On the bacterial ribonuclease VapC, the binder covers a surface with two parts. One is a helix whose greasy valine and leucine side chains lie among acidic ones. The other is the end of a second helix and the loop that follows it.

The target sequence: MKYLLDTNVLVDYLRKNVRINEDVLESGAGISILTQGELYYGAFKSKAPEVNLVLIDDMISEYGFPVIDIDDKAVLEYARVKANLEEKGKRLEDLDLLIAASALSIKLTLVTRNVKHFERIKGLKLLRV

The starting design, a three-helix minibinder of 63 residues: MTREEKIDAIAEIYRRLYKKYKGEEDVGSERFKRRARRVAERMVARGFTPEEFERYLRAFYEN

Structure prediction before any mutation:
Amino acid sequence: MKYLLDTNVLVDYLRKNVRINEDVLESGAGISILTQGELYYGAFKSKAPEVNLVLIDDMISEYGFPVIDIDDKAVLEYARVKANLEEKGKRLEDLDLLIAASALSIKLTLVTRNVKHFERIKGLKLLRV
Amino acid sequence: MTREEKIDAIAEIYRRLYKKYKGEEDVGSERFKRRARRVAERMVARGFTPEEFERYLRAFYEN
Repeated sequence: MKYLLDTNVLVDYLRKNVRINEDVLESGAGISILTQGELYYGAFKSKAPEVNLVLIDDMISEYGFPVIDIDDKAVLEYARVKANLEEKGKRLEDLDLLIAASALSIKLTLVTRNVKHFERIKGLKLLRV
Repeated sequence: MTREEKIDAIAEIYRRLYKKYKGEEDVGSERFKRRARRVAERMVARGFTPEEFERYLRAFYEN
């Protein structure tokens, strides 16, 4: 497994005429448990939560995405990254920091539409889509 | 409508709207038909009629 898919990439796939890059899928792609939570949160804010939930689960099942838990290695990386960014006067939301830290902890490339959001995190590999 | 008839109708709606809004998938393939049936079974289990499902799925794609 080589890639971690950011929430916005999956939202675009679900709602728009957009495909997930085939090389990314073939190389192995997963999602964070926190990304799954963000997708479900979006579903519960929608006018049709039940339809959205079914479509989210259908996507995860169809592609066979591993859902990656937040473990002690990810939390250690999160703490290191957060402290480093704050030393430099920079901030990211904790959910974004934990997703990035998960990718760092197991050396995955984060696939995102928003490279500028994550580029300040040293050592994090990014694939812009 | 029987449960099976509702499933068949919702699966057809899913395939039709997926093709309309997503464009590039072979919605007639056996793999996609099985995918659409799984979605339809879950929607029927949640109490959706075919008409309700179509309305909400169009809104999902157009929003």

Every structure and every effect on binding here comes from a prediction model, and none is measured. Each step edits the parent sequence, meaning the best design so far, and is compared with it. Edits are always to the binder, and target residues are marked as such.

Q: What does Lys22→Asp do in the binder's first helix?

A: It makes the design far less likely to bind, by the model. Lys22 rests against target Tyr13 and hydrogen-bonds to the backbone of target Tyr13, Lys16 and Val18. With aspartate, the model cannot place the binder reliably. Lysine's positive tip suits backbone carbonyl oxygens, and a short, negative side chain probably can neither reach nor satisfy them.

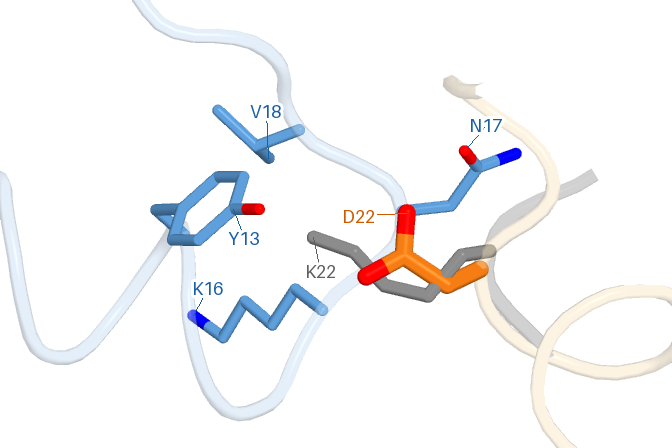
Lys22→Asp, laid onto the parent's pose near target Tyr13, Lys16, Asn17 and Val18, with the old side chain gray, the new one orange and target residues blue. Here and below, any dashes link polar atoms that lie close in one sampled model; only those that persist from model to model count as bonds in the text.

Q: How does Tyr21→His fare, one position earlier?

A: The predicted chance of binding is about the same, so the parent sequence stays. Tyr21 only grazes target Asn17, and histidine similarly brushes target Lys16 and Asn17. Elsewhere, binder Tyr56 gains contact with target Val51. One flat ring seems able to replace another at this edge.

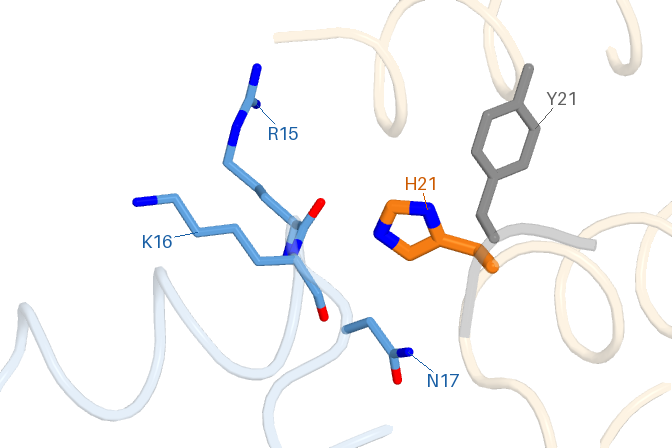
Tyr21→His beside target Arg15, Lys16 and Asn17.

Q: What about Arg35→Glu in the second helix?

A: Binding becomes much less likely in the model. Arg35 lies against target Asp58 and Glu62 and forms a salt bridge with the aspartate. The variant has no dependable placement, plausibly because it puts a negative charge beside two others and turns attraction into repulsion.

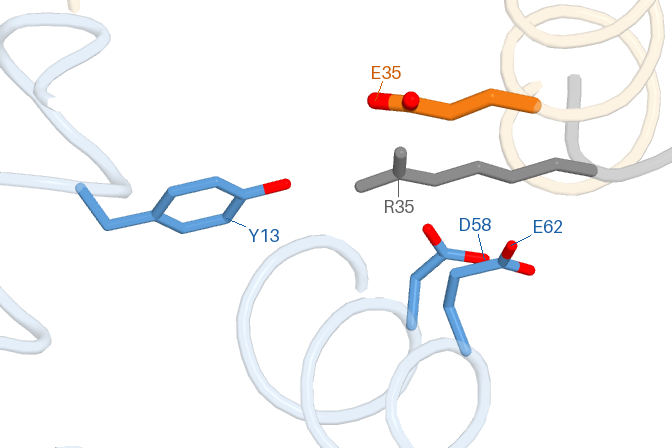
Arg35→Glu with target Tyr13, Asp58 and Glu62.

Q: What comes of Phe53→Tyr in the third helix?

A: The model finds this design more likely to bind, and it becomes the parent sequence. Both rings sit against target Val51, so tyrosine keeps the hydrophobic contact while adding a hydroxyl. No new partner appears, and the contacts do not explain the gain.

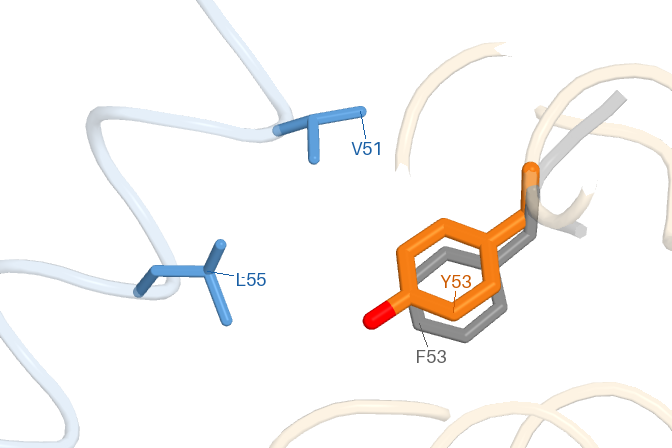
Phe53→Tyr near target Val51 and Leu55.

Q: What happens with Tyr21→Lys/Lys22→Thr/Arg46→His/Tyr53→Leu?

A: Together they leave the design far less likely to bind, by the model, and all are dropped. In the parent, Tyr21 skims the target loop, Lys22 bonds to its backbone, Arg46 meets target Glu50 and Val54, and Tyr53 covers target Val51. The variant cannot be positioned with confidence. Losing Lys22 is a reasonable suspect after the first step, but no edit is isolated here.

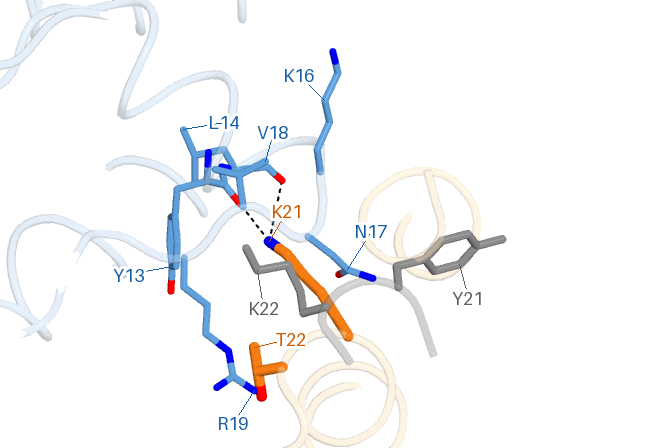
Lys22→Thr and Tyr21→Lys with target Tyr13, Leu14 and Lys16 through Arg19.

Q: And Tyr61→Phe, near the binder's C-terminus?

A: The modelled likelihood of binding falls sharply, and the parent sequence is kept. Tyr61 leans on target Arg15, while the variant yields no trustworthy complex. Only a hydroxyl has gone, and that contact does not account for so large an effect.

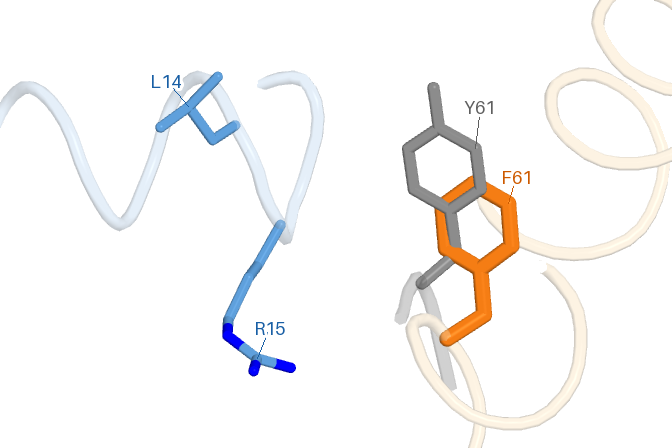
Tyr61→Phe beside target Leu14 and Arg15.

Q: How does Tyr18→Asn play out in the first helix?

A: This variant is less likely to bind, according to the model. Tyr18 hydrogen-bonds to target Tyr13, whereas asparagine finds no lasting partner. Binder Lys22 loses part of its hold and binder Tyr14 loses its bond to target Asp58, although binder Arg38 gains a salt bridge to that aspartate. The large ring may help to seat its neighbours.

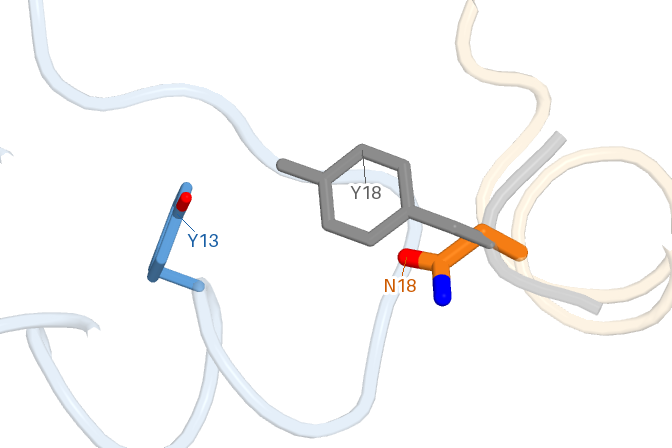
Tyr18→Asn with target Tyr13.

Q: Where does Gly23→Gln/Arg42→Lys/Tyr56→Ala/Leu57→Asp lead?

A: To a design the model considers far less likely to bind. In the parent, Gly23 brushes target Asn17, Arg42 lies on target Val54, Tyr56 meets target Lys47 and Ala48, and Leu57 touches target Leu55. There is no reliable new arrangement to compare. Putting aspartate's charge into a leucine-to-leucine contact could be costly, though any of the edits might contribute.

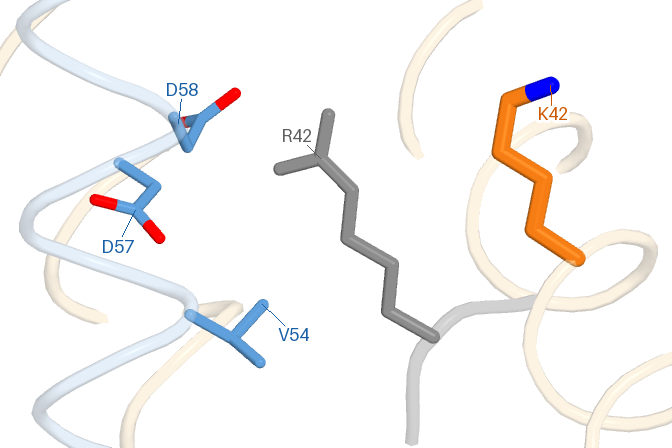
Arg42→Lys, laid onto the parent's pose, with target Val54, Asp57 and Asp58.

Q: What is the effect of Lys19→Arg/Phe48→Tyr/Tyr56→Asp/Tyr61→Phe?

A: Binding is predicted to be more likely, and all four edits enter the parent sequence. Position 19 has no consistent target contact before or after. Tyr48, in a binder loop, keeps phenylalanine's contacts with target Glu50 and Val51. Asp56 still meets target Ala48 but no longer target Lys47, and Phe61 only brushes target Leu14 and Arg15. Binder Tyr18 loses its bond to target Tyr13, and binder Leu57 its contact with target Leu55.

These changes do not explain the gain, and no single edit can claim it. Notice that Tyr61→Phe did badly alone, so an edit's effect may depend on its company.

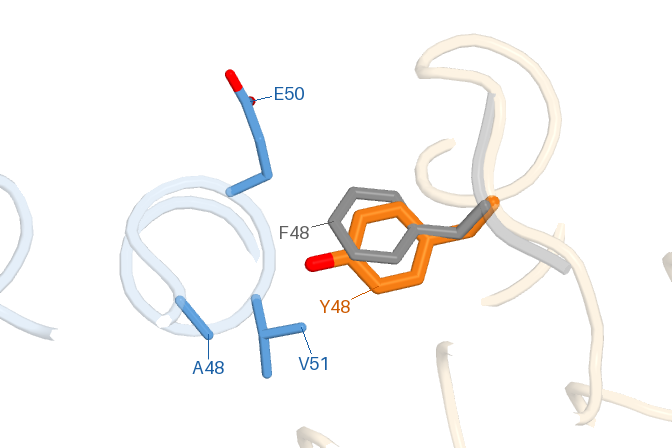
Phe48→Tyr near target Ala48, Glu50 and Val51.

Q: What about Arg31→Asn/Met43→Val/Tyr53→Met/Ala59→Phe?

A: The design is much less likely to bind, by the model. Asn31 lacks arginine's salt bridge to target Glu62. Met43 spans target Glu50, Val51 and Val54, but valine reaches only the last, and Met53 scarcely meets target Val51. Phe59 gains contact with target Lys47, while binder Tyr14, Lys22 and Arg35 each lose an interaction. Thinner hydrophobic cover and the missing charge pair may both matter, but cannot be separated.

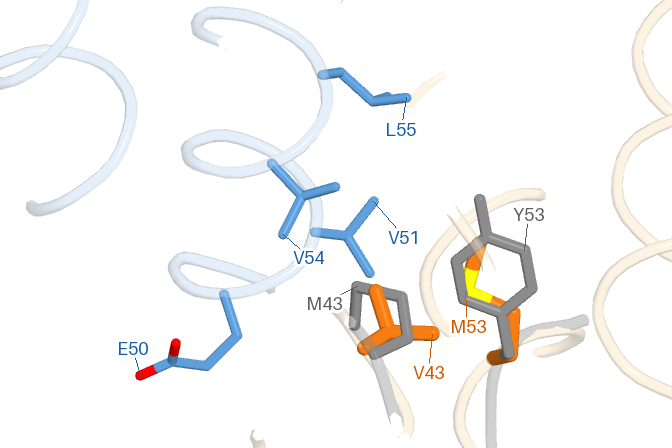
Met43→Val and Tyr53→Met with target Glu50, Val51, Val54 and Leu55.

Q: What does Arg46→Gln do at the end of the second helix?

A: It leaves the computed odds of binding roughly level and is not kept. Arg46 lies against target Glu50 and Val54, forming a salt bridge with the glutamate, while glutamine keeps only the packing against that glutamate. Binder Arg42 gains a salt bridge to target Asp57, and binder Leu57 regains target Leu55. Either these compensate or the original bridge contributes little.

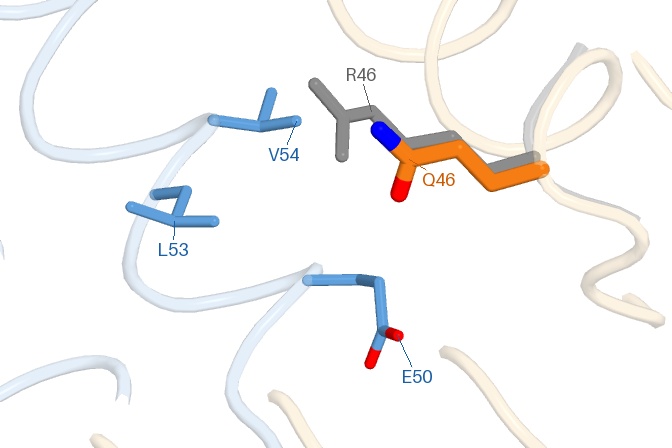
Arg46→Gln beside target Glu50, Leu53 and Val54.

Q: How does Tyr21→Arg fare?

A: By the model, it is far less likely to bind. Where tyrosine grazes target Asn17, Arg21 presses against it, bonds to it through its own backbone, and also bonds to the backbone of target Arg15. Other contacts appear too, but binder Lys22 loses its bonds to the backbone of target Tyr13 and Lys16, and binder Tyr14 its bond to target Asp58. Arginine may be competing with Lys22 for the same stretch of backbone.

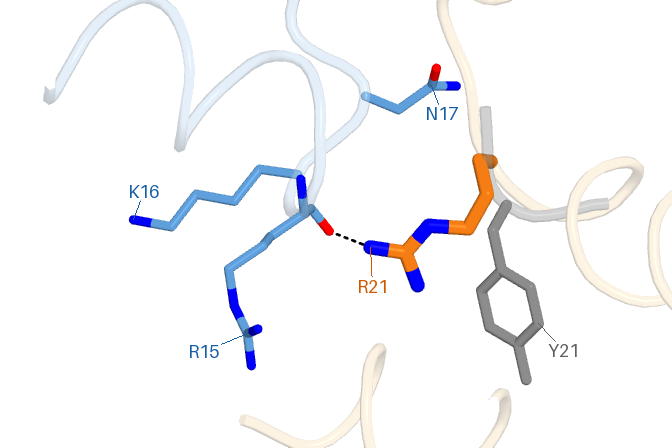
Tyr21→Arg with target Arg15, Lys16 and Asn17.

Q: What comes of Tyr14→Phe in the first helix?

A: The design is more likely to bind in the model's view, and the edit is carried forward. Tyr14 hydrogen-bonds to target Asp58, while phenylalanine only lightly touches target Leu55 and Asp58. The contacts give no clear reason, though perhaps the hydroxyl's bond does not repay the cost of shedding water. The result also suggests that losing this bond was not what hurt earlier variants.

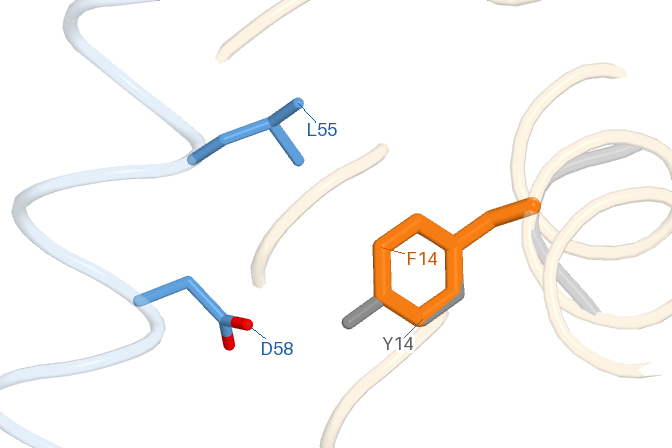
Tyr14→Phe near target Leu55 and Asp58.

Q: And Arg46→Tyr?

A: The model sees little difference in the likelihood of binding, so arginine stays. Tyrosine still covers target Glu50 and Val54, without the salt bridge. Binder Leu57 picks up target Leu55 as binder Phe61 lets go of target Arg15. As with glutamine, a positive charge here appears optional.

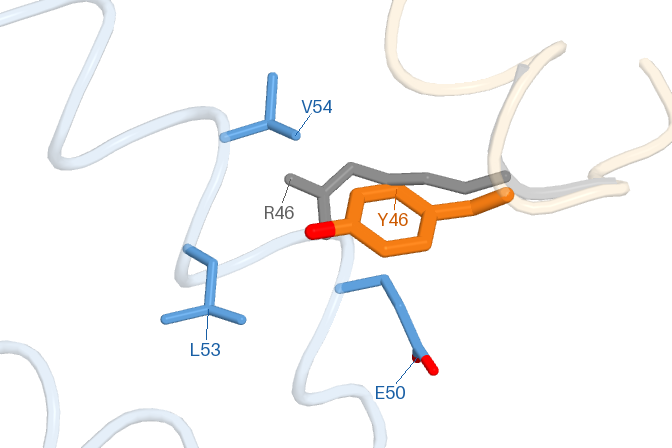
Arg46→Tyr beside target Glu50, Leu53 and Val54.

Q: What happens with Tyr21→Gln?

A: Binding is less likely, as modelled. Tyrosine skims target Lys16 and Asn17, glutamine only the latter, and binder Phe14 settles against target Leu55. Such small changes explain little. Still, histidine is tolerated while glutamine and arginine are not, which hints that this position prefers a ring.

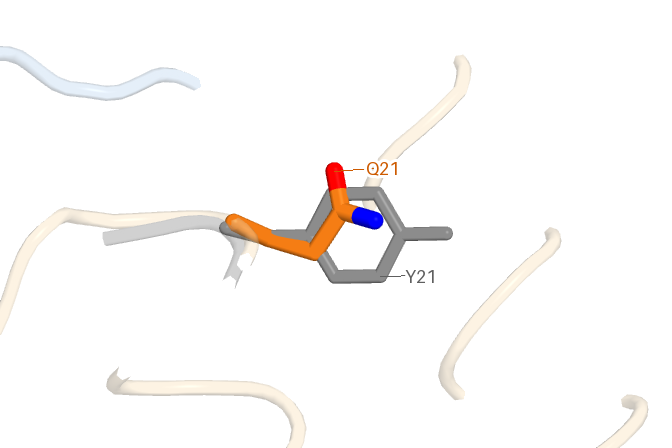
Tyr21→Gln, with no target residue near enough to draw.

Q: What is the effect of Lys22→Glu?

A: The model rates the variant less likely to bind. Glutamate makes none of lysine's bonds to the target backbone and merely brushes target Lys16. The binder shifts: its Tyr18 moves from target Leu55 to target Leu14 and Asn17, its Arg31 loses the salt bridge to target Glu62, and its Arg35 stops packing against target Asp58. As with aspartate, the likely trouble is that a carboxylate cannot donate hydrogen bonds to carbonyls.

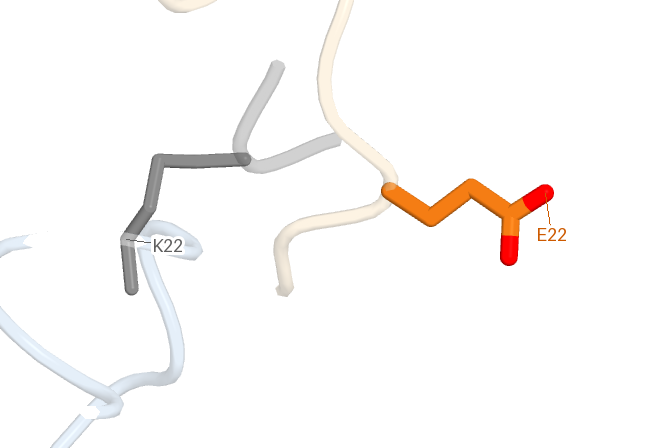
Lys22→Glu, with the old binder laid onto the new pose and no target residue near enough to draw.

Q: How does Met43→Phe play out in the second helix?

A: The predicted chance of binding drops steeply. Phenylalanine touches target Glu50, Val51 and Val54, just as methionine does, but the surroundings rearrange. Despite some new contacts, binder Tyr18, Val39 and Tyr48 come away from target Leu55, Val54 and Val51 respectively. A rigid ring may disturb a fit that flexible methionine allows.

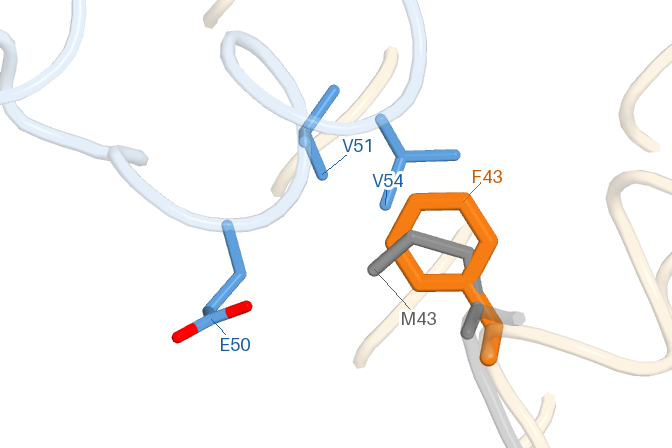
Met43→Phe with target Glu50, Val51 and Val54.

The best design is the one made in the Tyr14→Phe step. It carries Tyr14→Phe/Lys19→Arg/Phe48→Tyr/Phe53→Tyr/Tyr56→Asp/Tyr61→Phe, has a confidently predicted interface, and is far more likely to bind than the start, by the model.

Its sequence: MTREEKIDAIAEIFRRLYRKYKGEEDVGSERFKRRARRVAERMVARGYTPEEYERDLRAFFEN

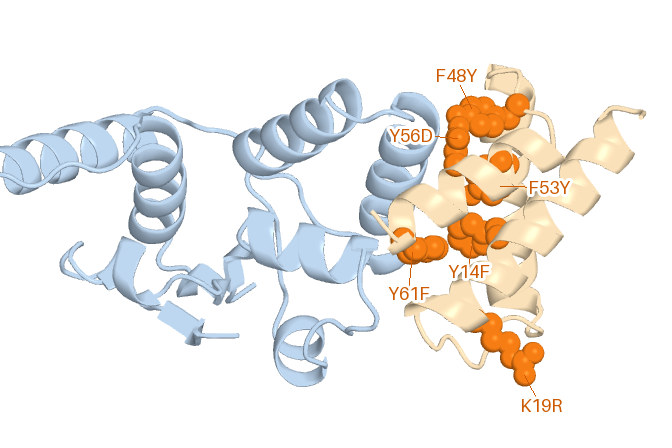
The final complex, with the target pale blue, the binder pale orange and side chains that differ from the start as orange spheres.

For this surface of VapC, the predictions favor long, positive side chains in two places. Binder Lys22 donates hydrogen bonds to the backbone of target Tyr13, Lys16 and Val18, and binder Arg35 pairs with target Asp58, with Arg31 nearby on target Glu62. They also favor close-fitting cover over the target's Val51, Val54 and Leu55, supplied by the binder's flexible Met43, compact Val39 and aromatic Tyr18, Tyr48, Tyr53 and Phe60. Binder Val39 and Phe60 are never edited, so their roles rest on modelled contacts alone.

Among the finer choices on the binder, the model prefers tyrosine at 53, phenylalanine at 14 and a ring at 21, while 46 accepts arginine, glutamine or tyrosine. It disfavors acids at 22 or 35, shrinking 18 to asparagine, phenylalanine at 43, and arginine or glutamine at 21. An added contact is best judged by what it does to those already in place.